# Mutations in a minibinder against a Eubacteriales deaminase domain protein

A tryptophan with a lysine beside it marks one edge of this site on the CMP/dCMP-type deaminase domain-containing protein from Eubacteriales. Much of the remaining surface belongs to the target's C-terminal helix, where hydrophobic side chains lie among charged ones.

Target sequence: MIDHKNHYARYCELISLAASSAPARQRDGGYMAAVYILSADKTLCDIARRKICPDGISFPGILSVARRAELSDSQFTAIRSAHNLFNGGSSSSVTPYDLALCDYLTLDIITQAMYIWKCGCTISAGQDGSIQLDRTGECQRRGIEQALFQHLSEFE

Starting sequence of the 86-residue minibinder: SLSLEEIEKMIIDAVEKGEAYTAFEGFIHLLQYIKANPDNARKALEKGRSLAIKIIRMIDENPSIMAARRPAVKALEKVEERLARL

Co-folded model of the target and the binder:
């Protein structure tokens, strides 16, 4: 189950596990997005801690443990979403219907991870150990993209 | 009002720094230039095609900015469509 309390501490722990061999990975949007999801649930974080190494995240390992532990459908959707964001086009697939069936807290985490993937967010400690997302960079990028598309459409 | 050469320099500088959204700001200036300078539109569109290709190559060399790829491809497609009509 999603637990915002101590989410930041769990995020920082998981993100640091690959720091020694691949420091650029800490700024990789796919890695950040995947860890954001995996750290949001205590059970997922405990599983993921053992499956993160300097080379990456073993999603087959996470899924194997999750199947044996009989985790919920929302928890599986979260794992598959993390896998797909980490490894675009991976064997994991998630449909919009799968997302819509999640509880609201899980859906919030997955959608926030999609924006983290775009590298327009700054992650910091919120109140009660939650994560605070600053989306100022996203707003700037959104504005530039919209202006670009408007000028392209006016070629006609 | 920026010259075509100044606009090209803005975009190339952004590409060299790996800054996709800065390159898009430069590309907006290029599109405005083309609208304002119909007598030079073919030359500016040919530059735009070359520059959009450079932006896409930069993105392909740096997967952490892959989110910018679809906007860059859209820009290339529109420039190529316009060139085909001249």
């Amino acid at each position: 189950m999603i637990d915002h309390k101590n989410h930041y501490a769990r995020y920082c722990e998981l993100i640091s596990l690959a720091a020694s061999s691949a420091p650029a990975r800490q700024r990789d949007g796919g890695y950040m997005a995947a860890v954001y999801i995996l750290s949001a649930d205590k059970t997922l974080c405990d599983i993921a801690r053992r499956k993160i190494c300097p080379d990456g995240i073993s999603f087959p390992g996470i899924l194997s443990v999750a199947r044996r532990a009989e985790l919920s459908d929302s928890q599986f959707t979260a794992i598959r979403s993390a896998h797909n964001l980490f490894n675009g086009g991976s064997s994991s697939s998630v449909t919009p219907y799968d997302l819509a069936l999640c509880d609201y807290l899980t859906l919030d985490i997955i959608t926030q991870a999609m924006y983290i993937w775009k590298c327009g967010c700054t992650i910091s400690a919120g109140q009660d150990g939650s994560i605070q997302l600053d989306r100022t960079g996203e707003c700037q990028r959104r504005g530039i993209e919209q202006a670009l598309f408007q000028h392209l459409s006016e070629f006609e | 009002s920026l010259s075509l050469e100044e606009i090209e320099k803005m975009i190339i500088d952004a590409v060299e720094k790996g800054e996709a959204y800065t390159a898009f700001e430069g590309f907006i200036h290029l599109l405005q230039y083309i609208k304002a300078n119909p007598d030079n539109a073919r030359k500016a569109l040919e530059k735009g095609r070359s520059l959009a290709i450079k932006i896409i190559r930069m993105i392909d060399e740096n997967p952490s900015i892959m989110a910018a790829r679809r906007p860059a491809v859209k820009a290339l497609e529109k420039v190529e469509e316009r060139l085909a009509r001249l």

All structures and binding effects described here were computed, and none has been tested experimentally.

In the starting model, binder helix 2 lay along the target from R141 to F155, and helix 3 placed L45 against target F155. Binder helix 4 ran from target W117 and K118, past F149 and L152, to the terminal E156.

## 1. T22I/A67F

Within the binder, T22I/A67F was not predicted to alter affinity appreciably. On helix 4, A67 had touched target W117 and K118, and the larger phenylalanine also reached R141. Binder Y21 gained a hydrogen bond to target E145, while position 22 on helix 2 made no lasting contact in either form. The added contacts brought no evident benefit, and the starting design was retained.

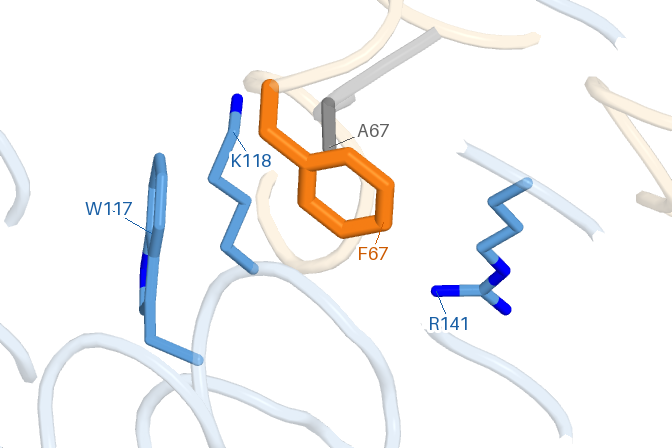
Binder A67F beside target W117, K118 and R141, with the old side chain gray, the new one orange and target residues blue. Each close-up shows one of several predicted models, with close polar atoms joined by dashes; a bond that most other predictions lack is treated as absent in the text.

## 2. P63G/A67F/K74L

Benchmarked against the best design so far, P63G/A67F/K74L ranked about equally for predicted binding. Binder F67 lay against target W117 and K118, and L74 on helix 4 added target L152 to the lysine's contact with F149. Loop position 63 stayed off the interface. Elsewhere, binder Y21 hydrogen-bonded to target E145, but binder K35 lost its salt bridge to target E154. Gains and losses may have balanced, and nothing was carried forward.

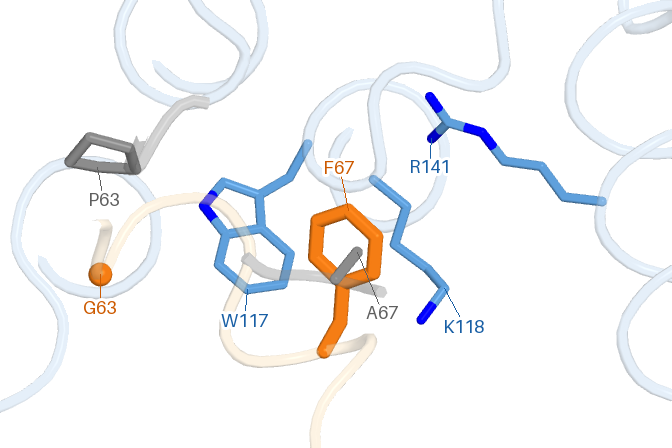
Binder A67F and P63G, with target W117, K118 and R141.

## 3. I28F/L31V

Against the best design so far, I28F/L31V lost heavily on predicted affinity. Both positions lie on helix 2, where I28 had fitted against target A147, L148 and H151, and L31 against H151, L152 and F155. The variant could not be placed reliably on the target and was discarded. The ring may have crowded this central patch, or the shorter valine may have left a gap.

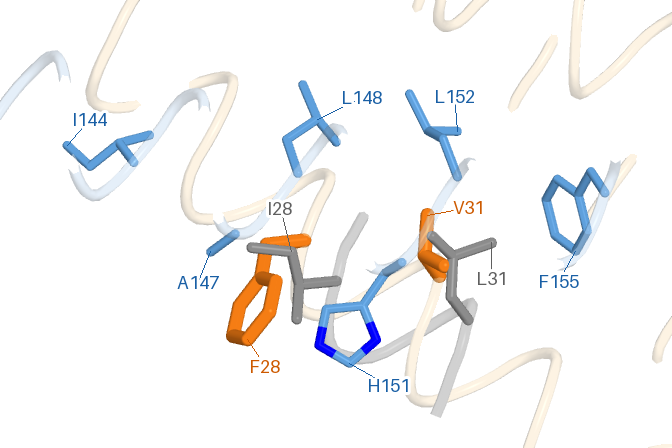
Binder L31V and I28F, with target I144, A147, L148, H151, L152 and F155.

## 4. F24M/K78M

The F24M/K78M mutations left the binder's modeled affinity essentially unchanged. On helix 2, the flexible M24 kept the phenylalanine's contact with target L148 and added I144. On helix 4, M78 still touched target L152 but could not form the lysine's salt bridge with E156. Methionine appeared to supply adequate hydrophobic surface at both positions, but the variant was not adopted.

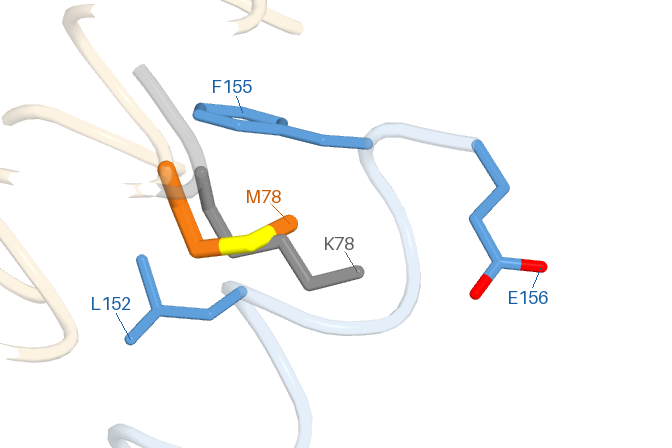
Binder K78M near target L152, F155 and E156.

## 5. A67F/K74L

Compared with the best design so far, A67F/K74L ranked higher for predicted binding and replaced it. The partners were unchanged: target W117 and K118 for position 67, and target F149 for position 74. Binder Y21 again gained its hydrogen bond to target E145. A phenyl ring can cover more of a tryptophan than a methyl group can, and leucine meets an aromatic ring without bringing a charge along. Neither mutation earns sole credit, particularly as A67F had only tied when paired with T22I. Variant 2 differed from this one only by P63G, suggesting that the glycine had cancelled the benefit.

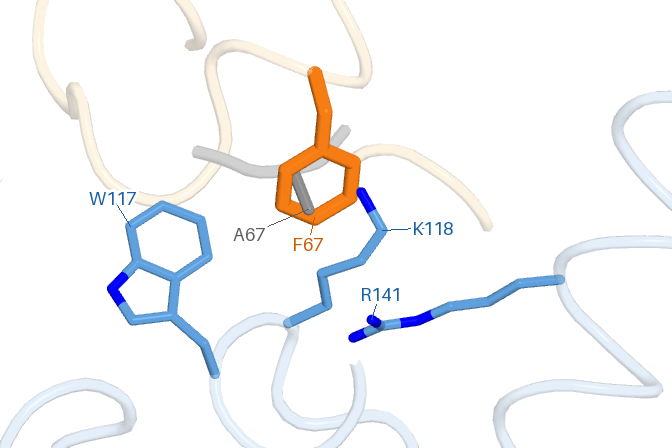
Binder A67F alongside target W117, K118 and R141.

## 6. F67V/R70K

Against the best design so far, F67V/R70K lost by a wide margin on computed affinity and was dropped. Binder V67 still touched target K118 but no longer reached W117. Position 70, also on helix 4, had no persistent target contact before or after. Lost aromatic packing and valine's weak preference for helices are plausible causes, although an indirect cost of R70K cannot be excluded.

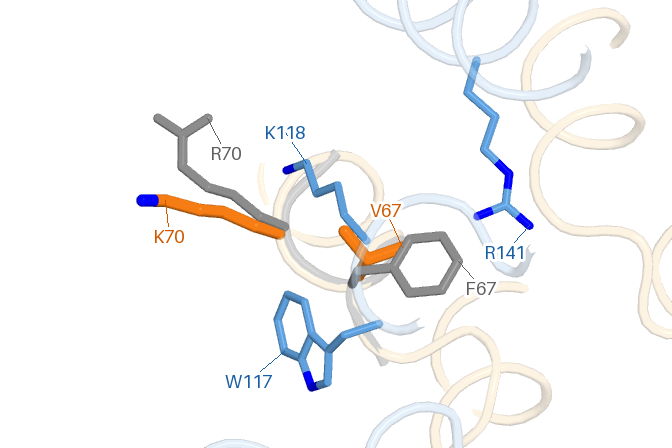
Binder F67V and R70K with target W117, K118 and R141, the old binder overlaid on the new pose.

## 7. Y21I/L45M/A75S

Within the binder, Y21I/L45M/A75S decreased predicted affinity and was not kept. Y21 on helix 2 had rested against target R141, I144 and E145 and hydrogen-bonded to E145. Isoleucine, lacking both ring and hydroxyl, met only Q140 and I144. Binder M45 and S75 preserved the contacts with target F155 and L152, respectively. Losing the tyrosine is therefore the most apparent explanation, though it was not tested alone.

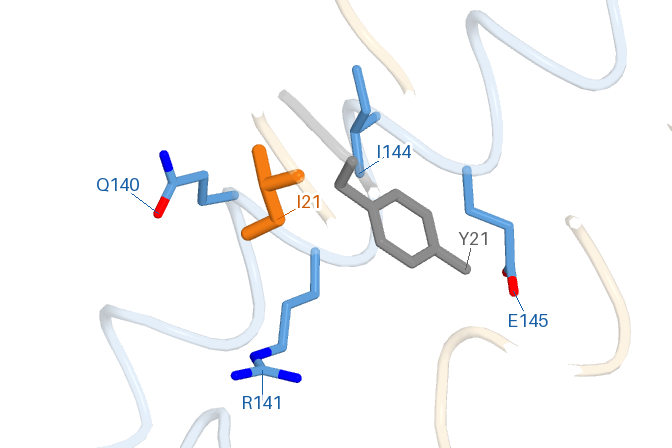
Binder Y21I with target Q140, R141, I144 and E145.

## 8. E25V/Q32I/L74Y

Benchmarked against the best design so far, E25V/Q32I/L74Y ranked about level for modeled binding. On helix 2, V25 touched target I144 as the glutamate had, and I32 settled against target H151, which the glutamine had only grazed. Binder Y74 kept target F149 and added L152. This extra hydrophobic contact gave no clear advantage, and the mutations were left behind.

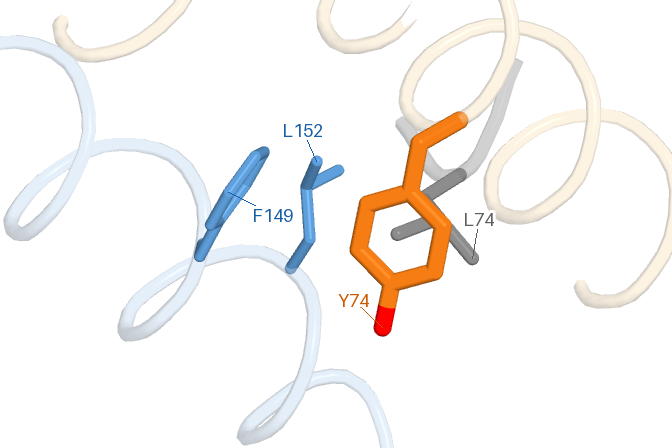
Binder L74Y beside target F149 and L152.

## 9. E25D/V79P

Against the best design so far, E25D/V79P lost badly on predicted affinity. Binder E25 had lain against target I144, whereas V79 only brushed target F155. No dependable binding arrangement emerged, and the variant was rejected. Proline lacks the backbone amide hydrogen that a helix needs and probably disrupted helix 4, while the shorter aspartate may have added a cost in helix 2.

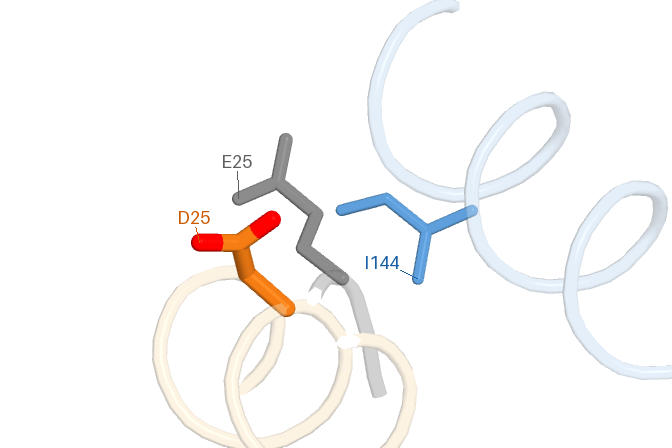
Binder E25D near target I144.

## 10. F24M/K47E/F67A

The F24M/K47E/F67A mutations lowered the binder's expected affinity and were not retained. Binder A67 touched target W117 but lost K118, and farther along helix 4, P71 and A75 parted from target F149 and L152. Binder M24 met target I144 and L148, as in the neutral variant 4, and position 47 on helix 3 remained off the interface. Removal of the ring at 67 thus seems the likeliest cause.

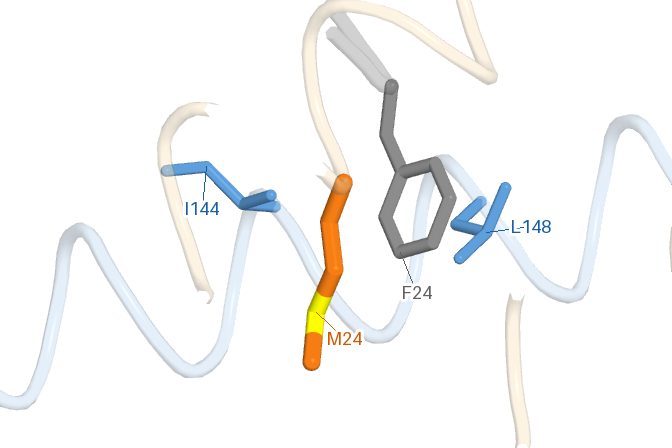
Binder F24M with target I144 and L148.

## 11. S64L/A75V

Set beside the best design so far, S64L/A75V ranked higher for predicted binding and was carried forward. In the loop before helix 4, S64 had only skimmed target W117, whereas leucine rested against target D28. Position 75 exchanged target L152 for L148. Binder F67 additionally reached target C119 and R141, although binder P71 lost target F149. The larger side chains may have filled space at the interface, but their separate contributions were unresolved.

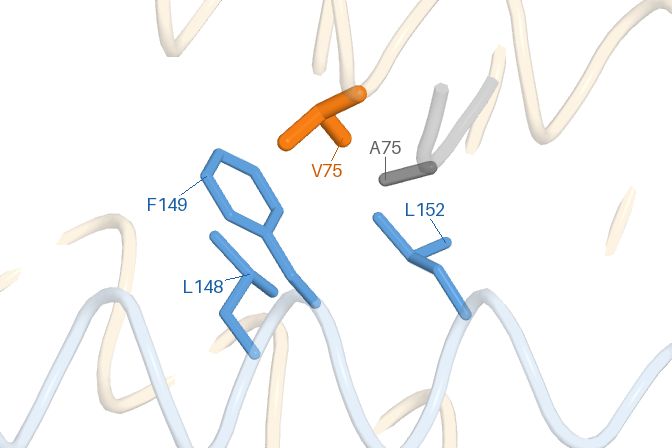
Binder A75V among target L148, F149 and L152.

## 12. P63G/I65G

Against the best design so far, P63G/I65G lost on modeled affinity and was set aside. Neither loop residue had made sustained contact with the target. G65 now formed a backbone hydrogen bond to target D28, but the binder shifted, breaking the links from its Y21 and K35 to target E145 and E154. Glycines give a backbone more freedom and may have loosened a loop that helped position the helices.

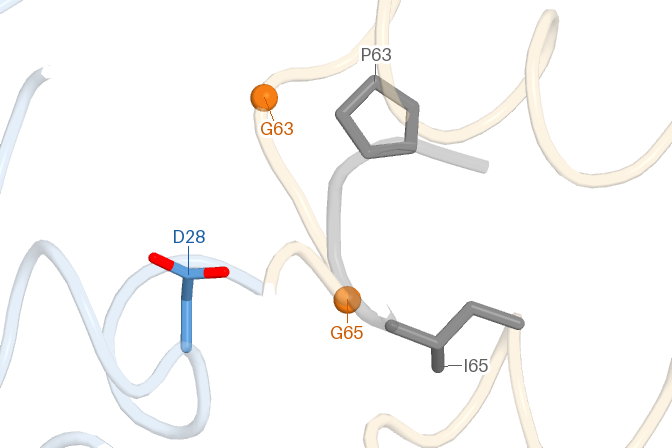
Binder I65G and P63G near target D28.

## 13. Y21H/L45R/R82Q

Within the binder, Y21H/L45R/R82Q sharply decreased predicted affinity and was discarded. Binder Y21 had hydrogen-bonded to target E145. Binder L45 and R82, the latter on helix 4, had both contacted target F155, with R82 also bonding to its backbone. The variant's placement was too uncertain for new contacts to be read. Putting a charge at hydrophobic position 45 while disturbing hydrogen bonds at both ends of the interface could account for the result.

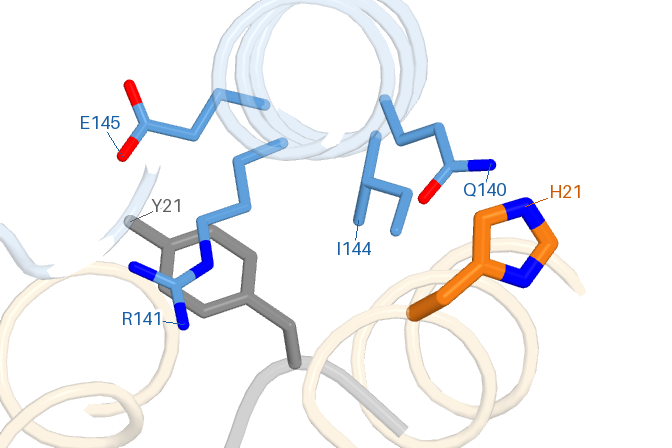
Binder Y21H with target Q140, R141, I144 and E145, the variant overlaid on the earlier design's pose.

## 14. K47Q/I65G

Benchmarked against the best design so far, K47Q/I65G ranked far lower for computed binding and was not kept. Neither original residue had steadily touched the target, and the variant found no convincing placement, so contacts do not explain the loss. I65G had also appeared in variant 12, hinting that this isoleucine supports the binder's own structure.

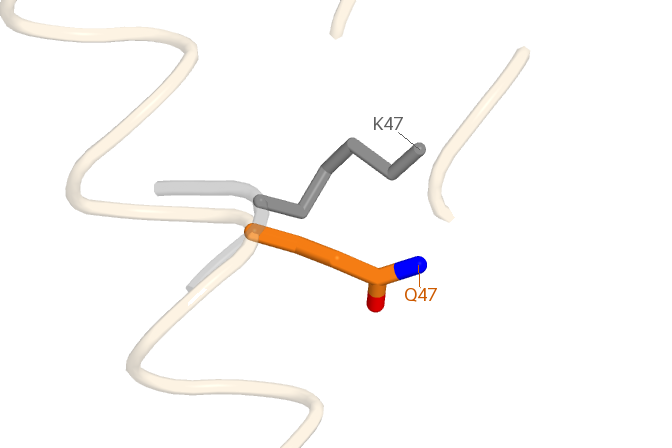
Binder K47Q, the variant overlaid on the earlier design's pose, with no target residue close enough to draw.

## 15. S50A/P63G/E81R

Against the best design so far, S50A/P63G/E81R lost on predicted affinity and was dropped. On helix 4, E81R removed a negative charge near target E156, but the arginine scarcely reached that residue. Position 50 on helix 3 stayed away from the target, and G63 grazed target R25 and Y31. The binder shifted, gaining a salt bridge from its E19 to target R27 but losing its bonds to target E145 and E154. The same losses in variant 12 point tentatively to the shared P63G.

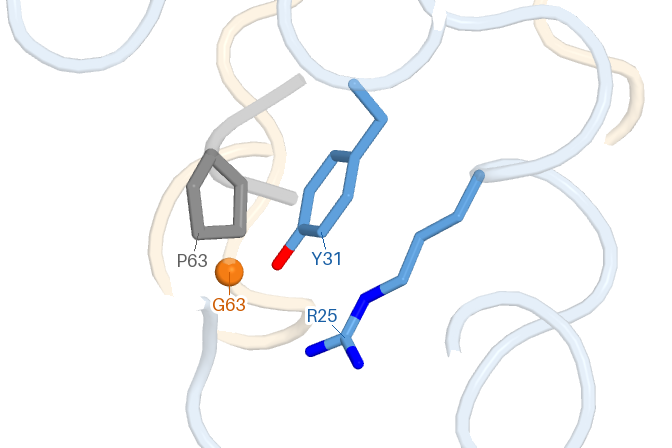
Binder P63G with target R25 and Y31, the old binder overlaid on the new pose.

## 16. T22I/L64R/V75T

The T22I/L64R/V75T mutations increased the binder's predicted affinity and were adopted. Where L64 had merely leaned on target D28, arginine formed a salt bridge with it and also lay against W117, suiting a spot that is both acidic and aromatic. Binder T75 contacted target L152 in place of L148, binder I28 regained target H151, and binder P71 regained target E145 and F149. Binder F67 gave up target C119 and R141, and I22 had no stable target contact. R64 offers the clearest chemical rationale, though no variant isolated it.

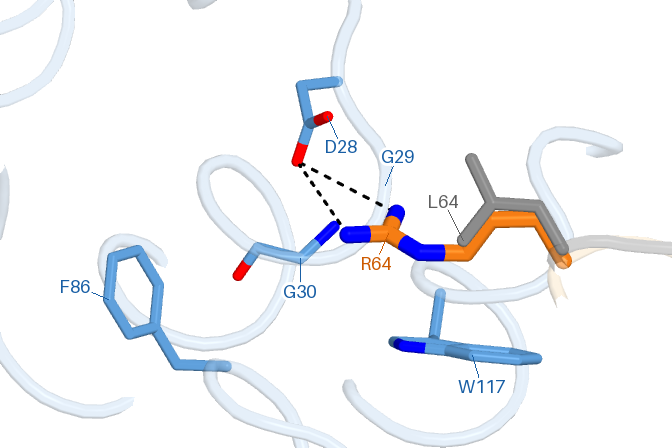
Binder L64R with target D28, G29, G30, F86 and W117, the old binder overlaid on the new pose.

## The final design and what the target favors

Variant 16 was the best design overall. It differed from the start by T22I/S64R/A67F/K74L/A75T, ranked far higher for predicted binding, and had a confidently modeled interface.

Final sequence: SLSLEEIEKMIIDAVEKGEAYIAFEGFIHLLQYIKANPDNARKALEKGRSLAIKIIRMIDENPRIMFARRPAVLTLEKVEERLARL

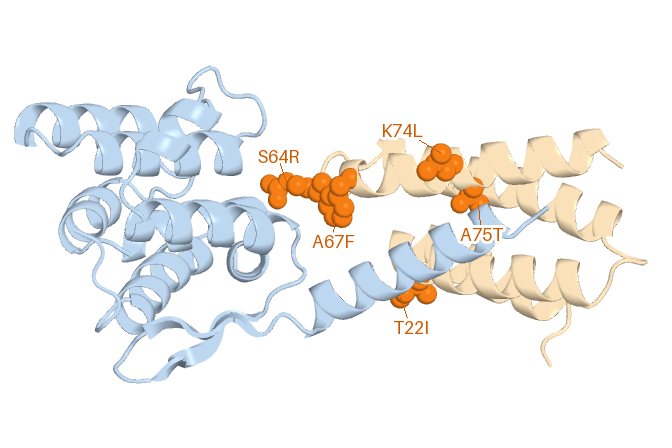
The final complex, with the target pale blue, the binder pale orange and side chains that differ from the start as orange spheres.

The predictions favored a hydrophobic binder face along the target's C-terminal stretch from I144 to F155, supplied by F24, I28, L31, I34, L45, P71 and L74. Methionine at 24 and tyrosine at 74 were tolerated, and valine or threonine at 75 accompanied improvements. Around this face, the preferred design had tyrosine at 21 to hydrogen-bond with target E145, an aromatic ring at 67 against target W117 and K118, and arginine at 64 to engage target D28 and W117. Binder K78 and R85 paired with target E156, although the charge at 78 appeared dispensable.

Because mutations came in groups, the cautions are inferences. The models disfavored changing the fit at binder positions 28 and 31 together, shrinking the side chain at 67, replacing Y21, and placing a charge at 45. They also favored preserving the binder's shape where it hardly met the target, by keeping proline out of position 79 and keeping P63 and I65 in the loop rather than glycine.